# Mutating a nanobody against Chitinophaga CheY

Target, the chemotaxis response regulator CheY from Chitinophaga: MIKSILLIDDDADEISILNEAVEMAGSDSTCDWAEGAEKAYGVLRITKPDLILLDYNMPGADGLMCLTEIKKKKELQHIPVIMYSTCINFDMQREAMIKGAFRCIQKPASVYDLVKELKYLFAEV

Starting nanobody (VHH): QVQLQESGGGLVQAGGSLRLSCAASGRISSKLWIGWFRQAPGKEREFVATVKLKRGFTVYADFVKGRFTLSRDNAKNMVYLQMNSLKPEDTAVYYCGAIESGERIRGPGSYDYWGQGTQVTVSS

The two are predicted to dock like this:
């Protein structure tokens, strides 16, 4: 059961969108937000989320690099990491999967589509 | 500085359709939301729908019930509101507004930039 989600994204709107979708899905999960990779490393030193949603294209920081750093750590490498981006092509998907991502998801254009993705994801993790 | 211009309003019979346009110009940031609101005589400005322009994420008011659809043309910085199955209750001045924050996107008081409005009148 997914109890905690960490969203790593440089856009504060994205945590608001995620929180609304989790509530609409009827989930008790809590969502934490880290504005970028450096903030995420700080959060991950203290807490261990059940799921990470990681923005692929963050300004100044490569999401793929962040994924790699997370998967290097014994205490974190078991946490499923979902690459979560507005634009994902085949090469981006391939690279992320090689680096240990659980899945790649294109950011949905509506809260209803995000709820569907979350329900599907919760059933698989 | 964002400037907004609405167009497409008019008179239509109940059950008919109209498409409103909102042209945005000026500095269009990646954080910009463009929303539609409406105001009937004697009533407060009411949320209809909004979109985070560059992200493409849309939110609709409950009363829309699939009758209205937002779409966008990012090359032209245009947002369209397709209104179908129009009812006399939809009669109002429709405004597009813009805000650079996802906080309170349904509240007209949060929007910093507004167009002049376009009248939509639905006759029975």

The site on CheY has an acidic stretch, running from loop residues Asp10 and Asp11 into a helix bearing Asp13, Glu14, Ser16, Ile17 and Glu20. Beside it lie Tyr84, Thr86 and the segment from Lys107 to Val111. The nanobody approaches with its three complementarity-determining regions (CDRs). Numbering is sequential along each chain and follows no antibody scheme.

All structures and binding effects here are computed predictions, and none has been measured. Each round mutates the baseline, meaning the best design so far, and is compared with it.

## Round 1: Lys52→Arg

Lys52, in the binder's CDR2, forms salt bridges with the target's Asp11 and Asp13 and rests against Asp13. Arginine brings a large predicted loss, and the baseline stands. The model cannot place the variant reliably. Since the charge is preserved, the likely problem is fitting a longer, broader group between the aspartates.

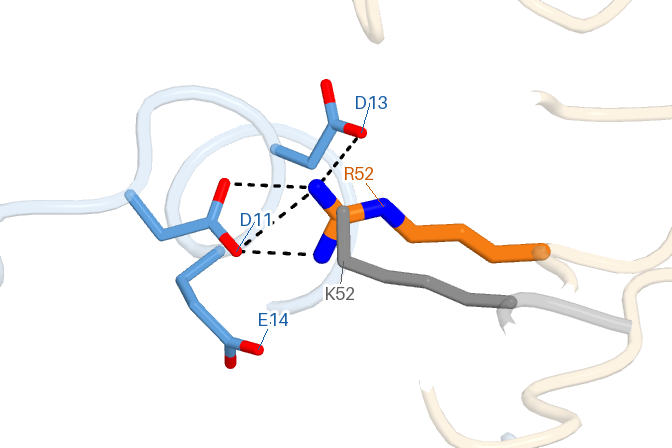
Lys52→Arg near Asp11, Asp13 and Glu14, with the old side chain gray, the new one orange and target residues blue. Only one of the repeated predictions is pictured each time, with dashes for its possible hydrogen bonds; the discussion ignores those that don't recur across predictions.

## Round 2: Gly56→Glu

Gly56 in CDR2 only grazes the target's Ala109. With glutamate, the nanobody is much less likely to bind, by the model, so glycine stays. No dependable complex emerges. The loop may need a backbone shape that glycine adopts easily, or may lack room for a side chain.

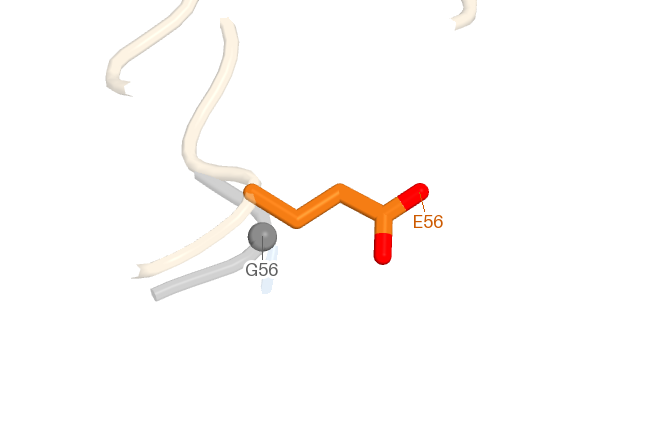
Gly56→Glu, with no target residue close enough to be drawn.

## Round 3: Ser101→Arg

Ser101 in CDR3 makes marginal contact with the target's Asp13. The prediction is essentially unchanged, and serine is retained. Arginine also just brushes Asp13 and forms no salt bridge, suggesting that positive charge near an acidic patch needs the right geometry to help.

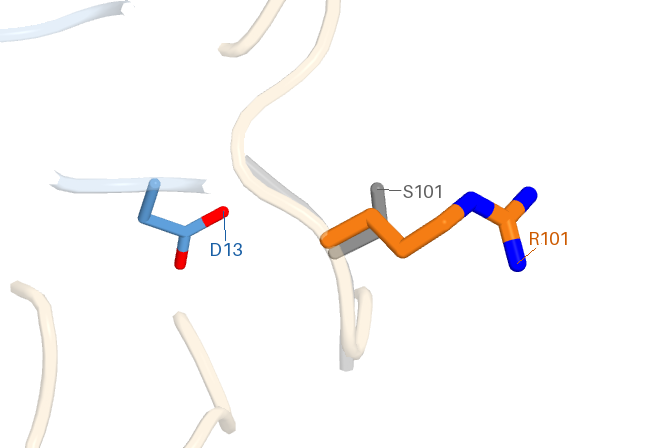
Ser101→Arg beside the target's Asp13.

## Round 4: Thr58→Tyr

Thr58 in CDR2 shares a backbone-to-backbone hydrogen bond with the target's Ala109. The mutation yields a large predicted gain and becomes the baseline. Tyrosine keeps that bond and adds packing against Ala109. Its ring may help by covering the small nonpolar side chain and sheltering the backbone pairing.

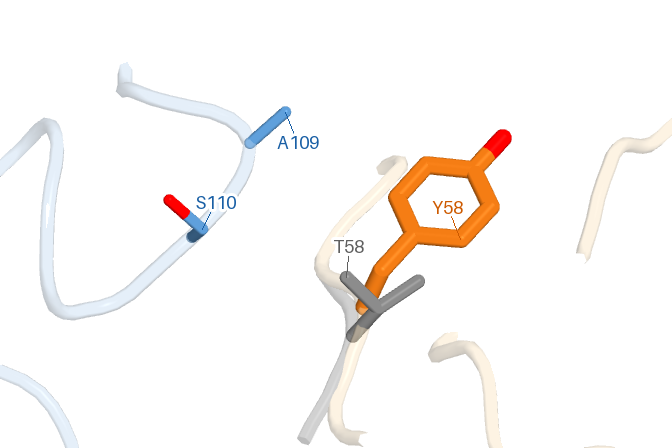
Thr58→Tyr with the target's Ala109 and Ser110.

## Round 5: Arg106→Lys

Arg106 in CDR3 forms a salt bridge with the target's Glu20. By the model, the lysine variant is more likely to bind, and it is carried forward alongside Tyr58. Lys106 has no persistent contact with CheY. The contacts do not explain the gain, though the salt bridge appears dispensable.

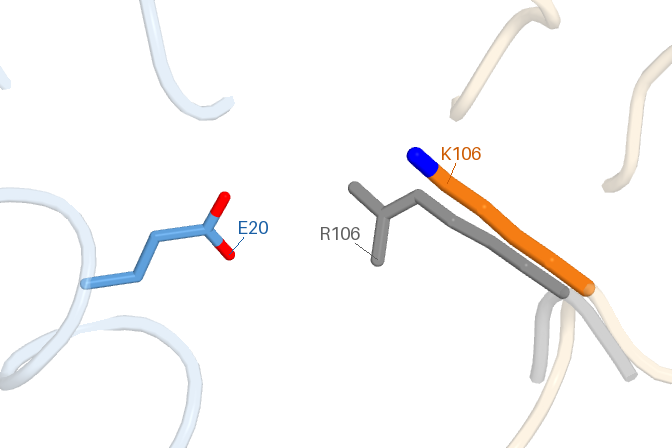
Arg106→Lys near the target's Glu20.

## Round 6: Lys31→Glu

In the current baseline, Lys31 of CDR1 makes a salt bridge with the target's Asp11. Reversing its charge causes a large predicted loss, and lysine remains. The variant has no trustworthy binding pose. Glutamate probably replaces attraction with repulsion beside a cluster of target aspartates.

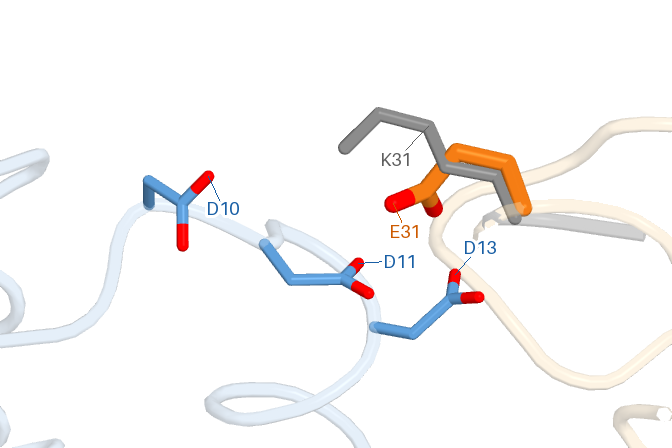
Lys31→Glu, overlaid on the earlier design's pose, with Asp10, Asp11 and Asp13.

## Round 7: Arg55→Tyr

Arg55 in CDR2 forms a salt bridge with the target's Glu14 and a hydrogen bond to the Pro108 backbone. It also packs against Glu14 and Lys107, despite sharing the latter's charge. Tyrosine makes binding far less likely, by the model, and is dropped. The complex becomes uncertain, plausibly because a rigid, neutral ring cannot reproduce arginine's charge pairing and flexible reach.

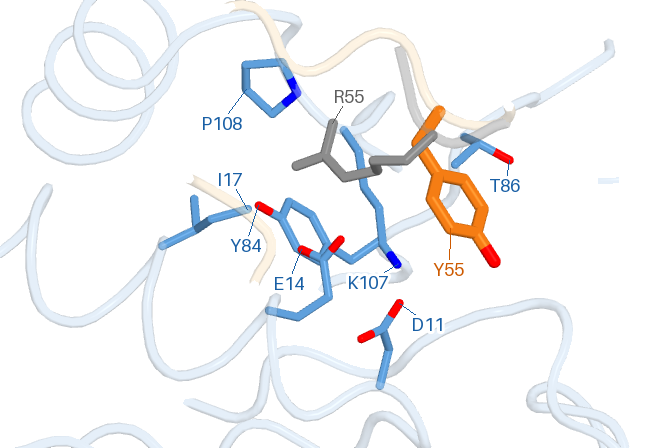
Arg55→Tyr, overlaid on the earlier design's pose, among target residues including Glu14, Lys107 and Pro108.

## Round 8: Phe57→Leu

Phe57 in CDR2 nestles against the target's Ile17, Ala109, Ser110 and Val111. The predicted loss with leucine is large, so phenylalanine stays. Leucine reaches only Ile17. Hydrophobicity alone seems insufficient here, where the broad ring links the helix to the segment beside it.

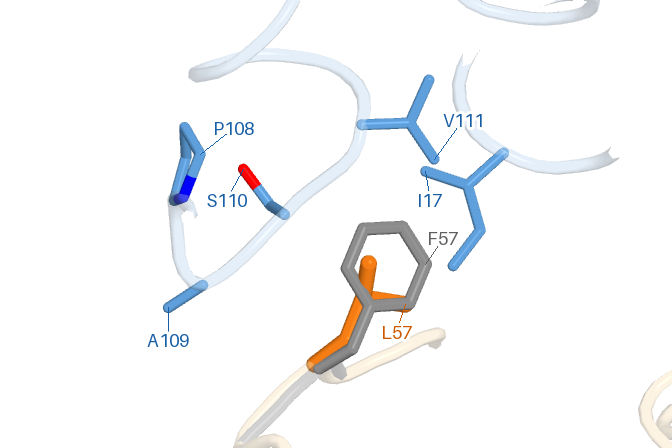
Phe57→Leu with Ile17 and the target segment from Pro108 to Val111.

## Round 9: Gly102→Asp

Gly102 in CDR3 hydrogen-bonds through its backbone to the target's Asp13. The aspartate variant is much less likely to bind, by the model, and is set aside. It settles into no convincing pose. A carboxylate so close to Asp13 would probably be repelled.

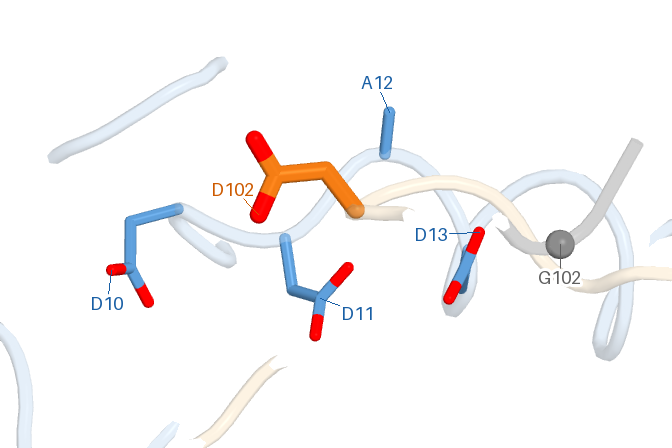
Gly102→Asp, overlaid on the earlier design's pose, near target residues Asp10 to Asp13.

## Round 10: Gly56→Arg

Binder Gly56 now lies in faint contact with the target's Pro108 and Ala109. Arginine produces a large predicted loss, leaving the baseline as it is. As with glutamate, the model finds no reliable placement. Losses with both charges suggest that glycine's small size or backbone freedom matters more than the sign of the charge.

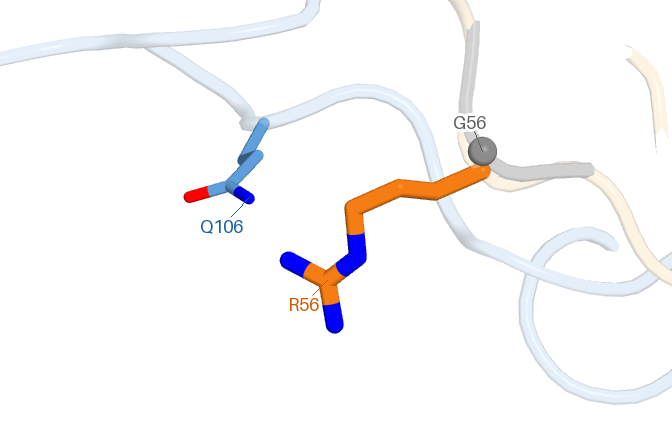
Gly56→Arg near the target's Gln106.

## Round 11: Tyr58→Leu

Binder Tyr58 pairs its backbone with the target's Ala109 and packs against that residue. Leucine is a predicted loss, and tyrosine is kept. The backbone bond survives, but the packing disappears. Like the original threonine, leucine may lack the flat surface that suits this position.

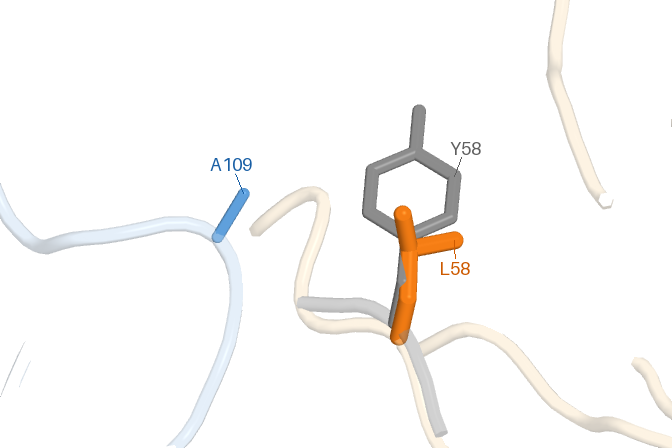
Tyr58→Leu beside the target's Ala109.

## Round 12: Gly102→Tyr

Binder Gly102 offers only its backbone hydrogen bond to the target's Asp13. Tyrosine gives a predicted gain and joins Tyr58 and Lys106 in the baseline. It preserves the backbone bond, lies along Asp13, Ser16, Ile17 and Glu20, and hydrogen-bonds to Glu20.

The binder's neighboring Glu103 now packs against the target's Ser16 and hydrogen-bonds to it. Meanwhile, Lys52 stops packing against Asp13, and Tyr58 against Ala109. Broader coverage of the helix probably outweighs these losses, and tyrosine provides it without aspartate's negative charge.

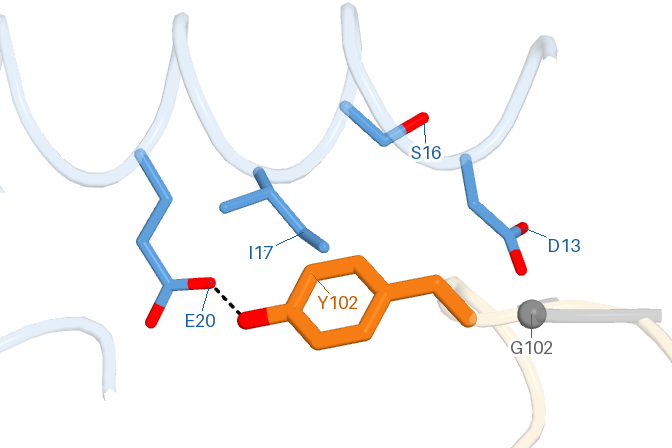
Gly102→Tyr with the target's Asp13, Ser16, Ile17 and Glu20.

## Round 13: Tyr102→Ile

Binder Tyr102 covers the target helix from Asp13 to Glu20, with hydrogen bonds to both of those residues. By the model, isoleucine leaves the nanobody far less likely to bind, so tyrosine stays. Ile102 makes backbone hydrogen bonds to Asp13 and Ser16 but loses the packing and the Glu20 bond. Glu103 also lets go of Ser16.

Elsewhere, binder Trp33 gains contact with the target's Ile17, and binder Tyr58 and Val59 with Val111. These apparently cannot compensate for a short, branched side chain that leaves the helix uncovered.

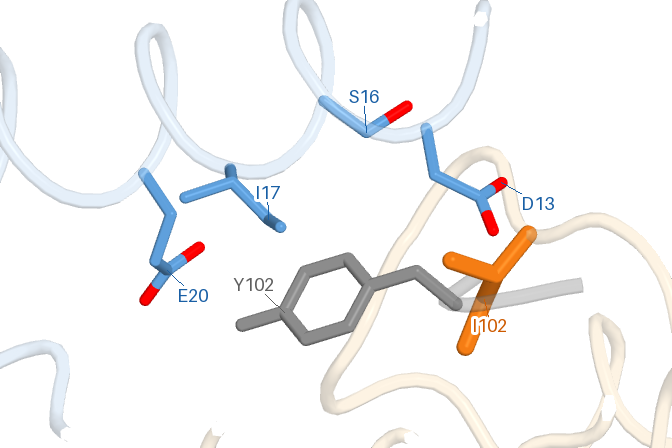
Tyr102→Ile with the target's Asp13, Ser16, Ile17 and Glu20.

## Round 14: Arg55→Tyr

This mutation is now made with Tyr102 present. Binder Arg55 still pairs with the target's Glu14, packs against Lys107 and bonds to the Pro108 backbone. The result is again a large predicted loss, and arginine remains. The nanobody shifts position, with Tyr55 only skimming Glu14 and Pro108. The added CDR3 contacts do not seem to make arginine's interactions expendable.

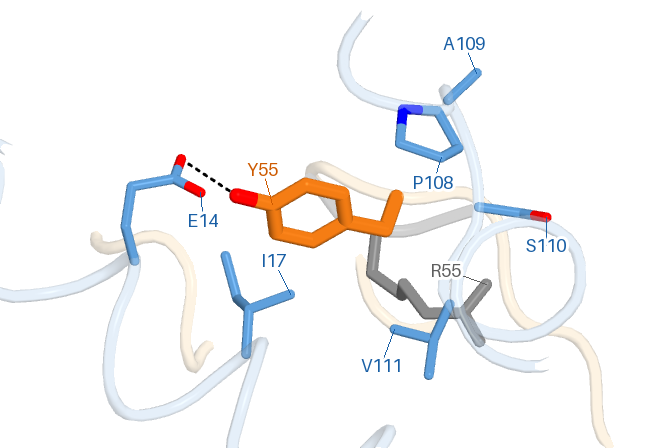
Arg55→Tyr, with the earlier binder overlaid on the new pose, near Glu14, Ile17 and Pro108 to Val111.

## Round 15: Arg55→Ser

Binder Arg55 spans the target's Glu14, Lys107 and Pro108. Serine is less likely to bind, by the model, and is not adopted, although the loss is milder than with tyrosine. Ser55 gives up arginine's contacts and merely grazes Thr86. Both replacements remove the salt bridge, and tyrosine may pay an extra cost for its bulk.

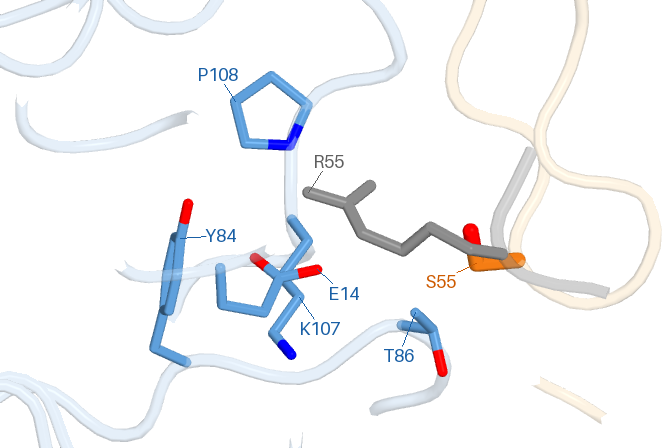
Arg55→Ser with the target's Glu14, Tyr84, Thr86, Lys107 and Pro108.

## Round 16: Tyr102→Trp

Binder Tyr102 packs along the target helix and hydrogen-bonds to Asp13 and Glu20. A predicted loss follows with tryptophan, so the baseline holds. Trp102 keeps the packing and the backbone bond to Asp13, but lacks the bond to Glu20. Binder Glu103 stops packing against Ser16 and sits near the like-charged Asp13.

The loss is smaller than with isoleucine. This suggests that an aromatic ring supplies useful coverage, while tyrosine's size and hydroxyl fit best.

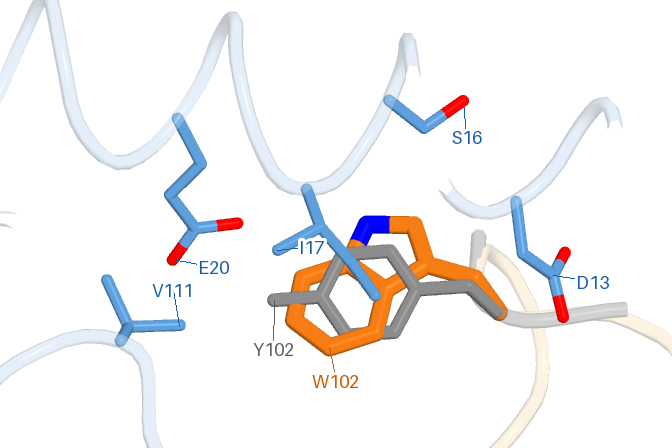
Tyr102→Trp with the target's Asp13, Ser16, Ile17, Glu20 and Val111.

## Round 17: Tyr58→Phe

In this baseline, binder Tyr58 contacts the target's Ala109 only through their backbone hydrogen bond. Phenylalanine is about as likely to bind, by the model, and tyrosine is retained. Phe58 keeps the bond and packs against Ala109. The hydroxyl therefore seems unnecessary. Because restoring the packing brings no clear gain, that contact may not fully explain why rings do well here.

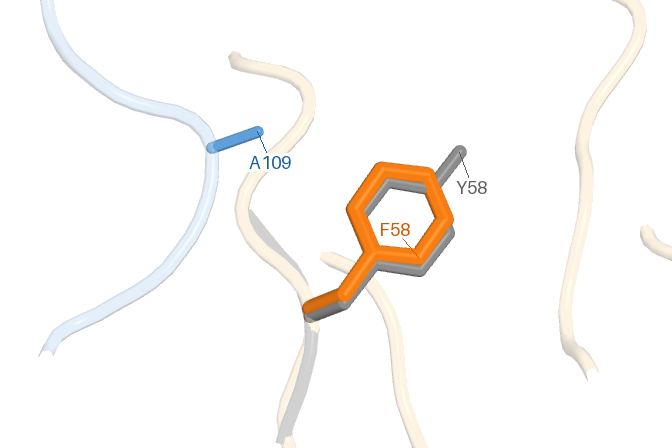
Tyr58→Phe beside the target's Ala109.

## The resulting design

The best design overall is the round 12 baseline, carrying Thr58→Tyr/Gly102→Tyr/Arg106→Lys. By the model, it is far more likely to bind than the starting nanobody, and its interface is predicted with confidence.

Final sequence: QVQLQESGGGLVQAGGSLRLSCAASGRISSKLWIGWFRQAPGKEREFVATVKLKRGFYVYADFVKGRFTLSRDNAKNMVYLQMNSLKPEDTAVYYCGAIESYERIKGPGSYDYWGQGTQVTVSS

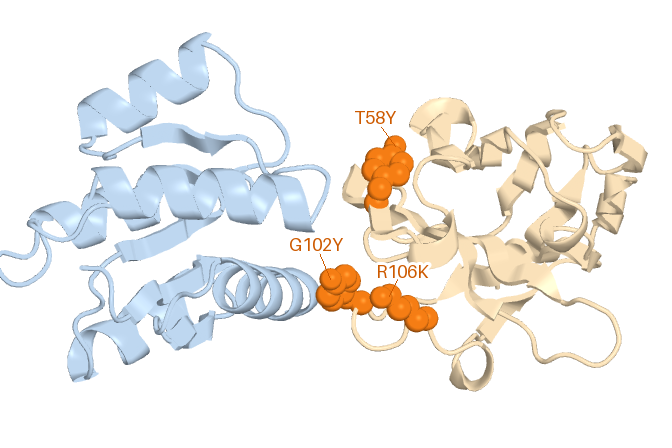
The whole final complex, with the target pale blue, the binder pale orange and side chains that differ from the start as orange spheres.

## What this target wants from a binder

The predictions favor well-placed positive charges against CheY's acidic stretch. Binder Lys52 pairs with Asp11 and Asp13, and Arg55 with Glu14 and the Pro108 backbone. Lysine is also preferred to glutamate at binder position 31. Charge is not useful everywhere, since arginine adds nothing evident at 101 and does worse than lysine at 52 and 106.

Aromatic side chains carry much of the remaining modelled interface. Binder Phe57 bridges the target's Ile17 and Ala109 to Val111, while position 58 takes tyrosine or phenylalanine and pairs its backbone with Ala109. Tyr102 covers the helix and bonds to Glu20. Binder Trp33 and Glu103 add hydrogen bonds to Asp13 and Ser16, respectively, though neither was mutated.

The predictions argue against acidic residues at binder positions 31 and 102, aliphatic replacements for the rings at 57, 58 and 102, and neutral replacements for Arg55. They also favor keeping glycine at 56, where side chains of either charge are poorly tolerated.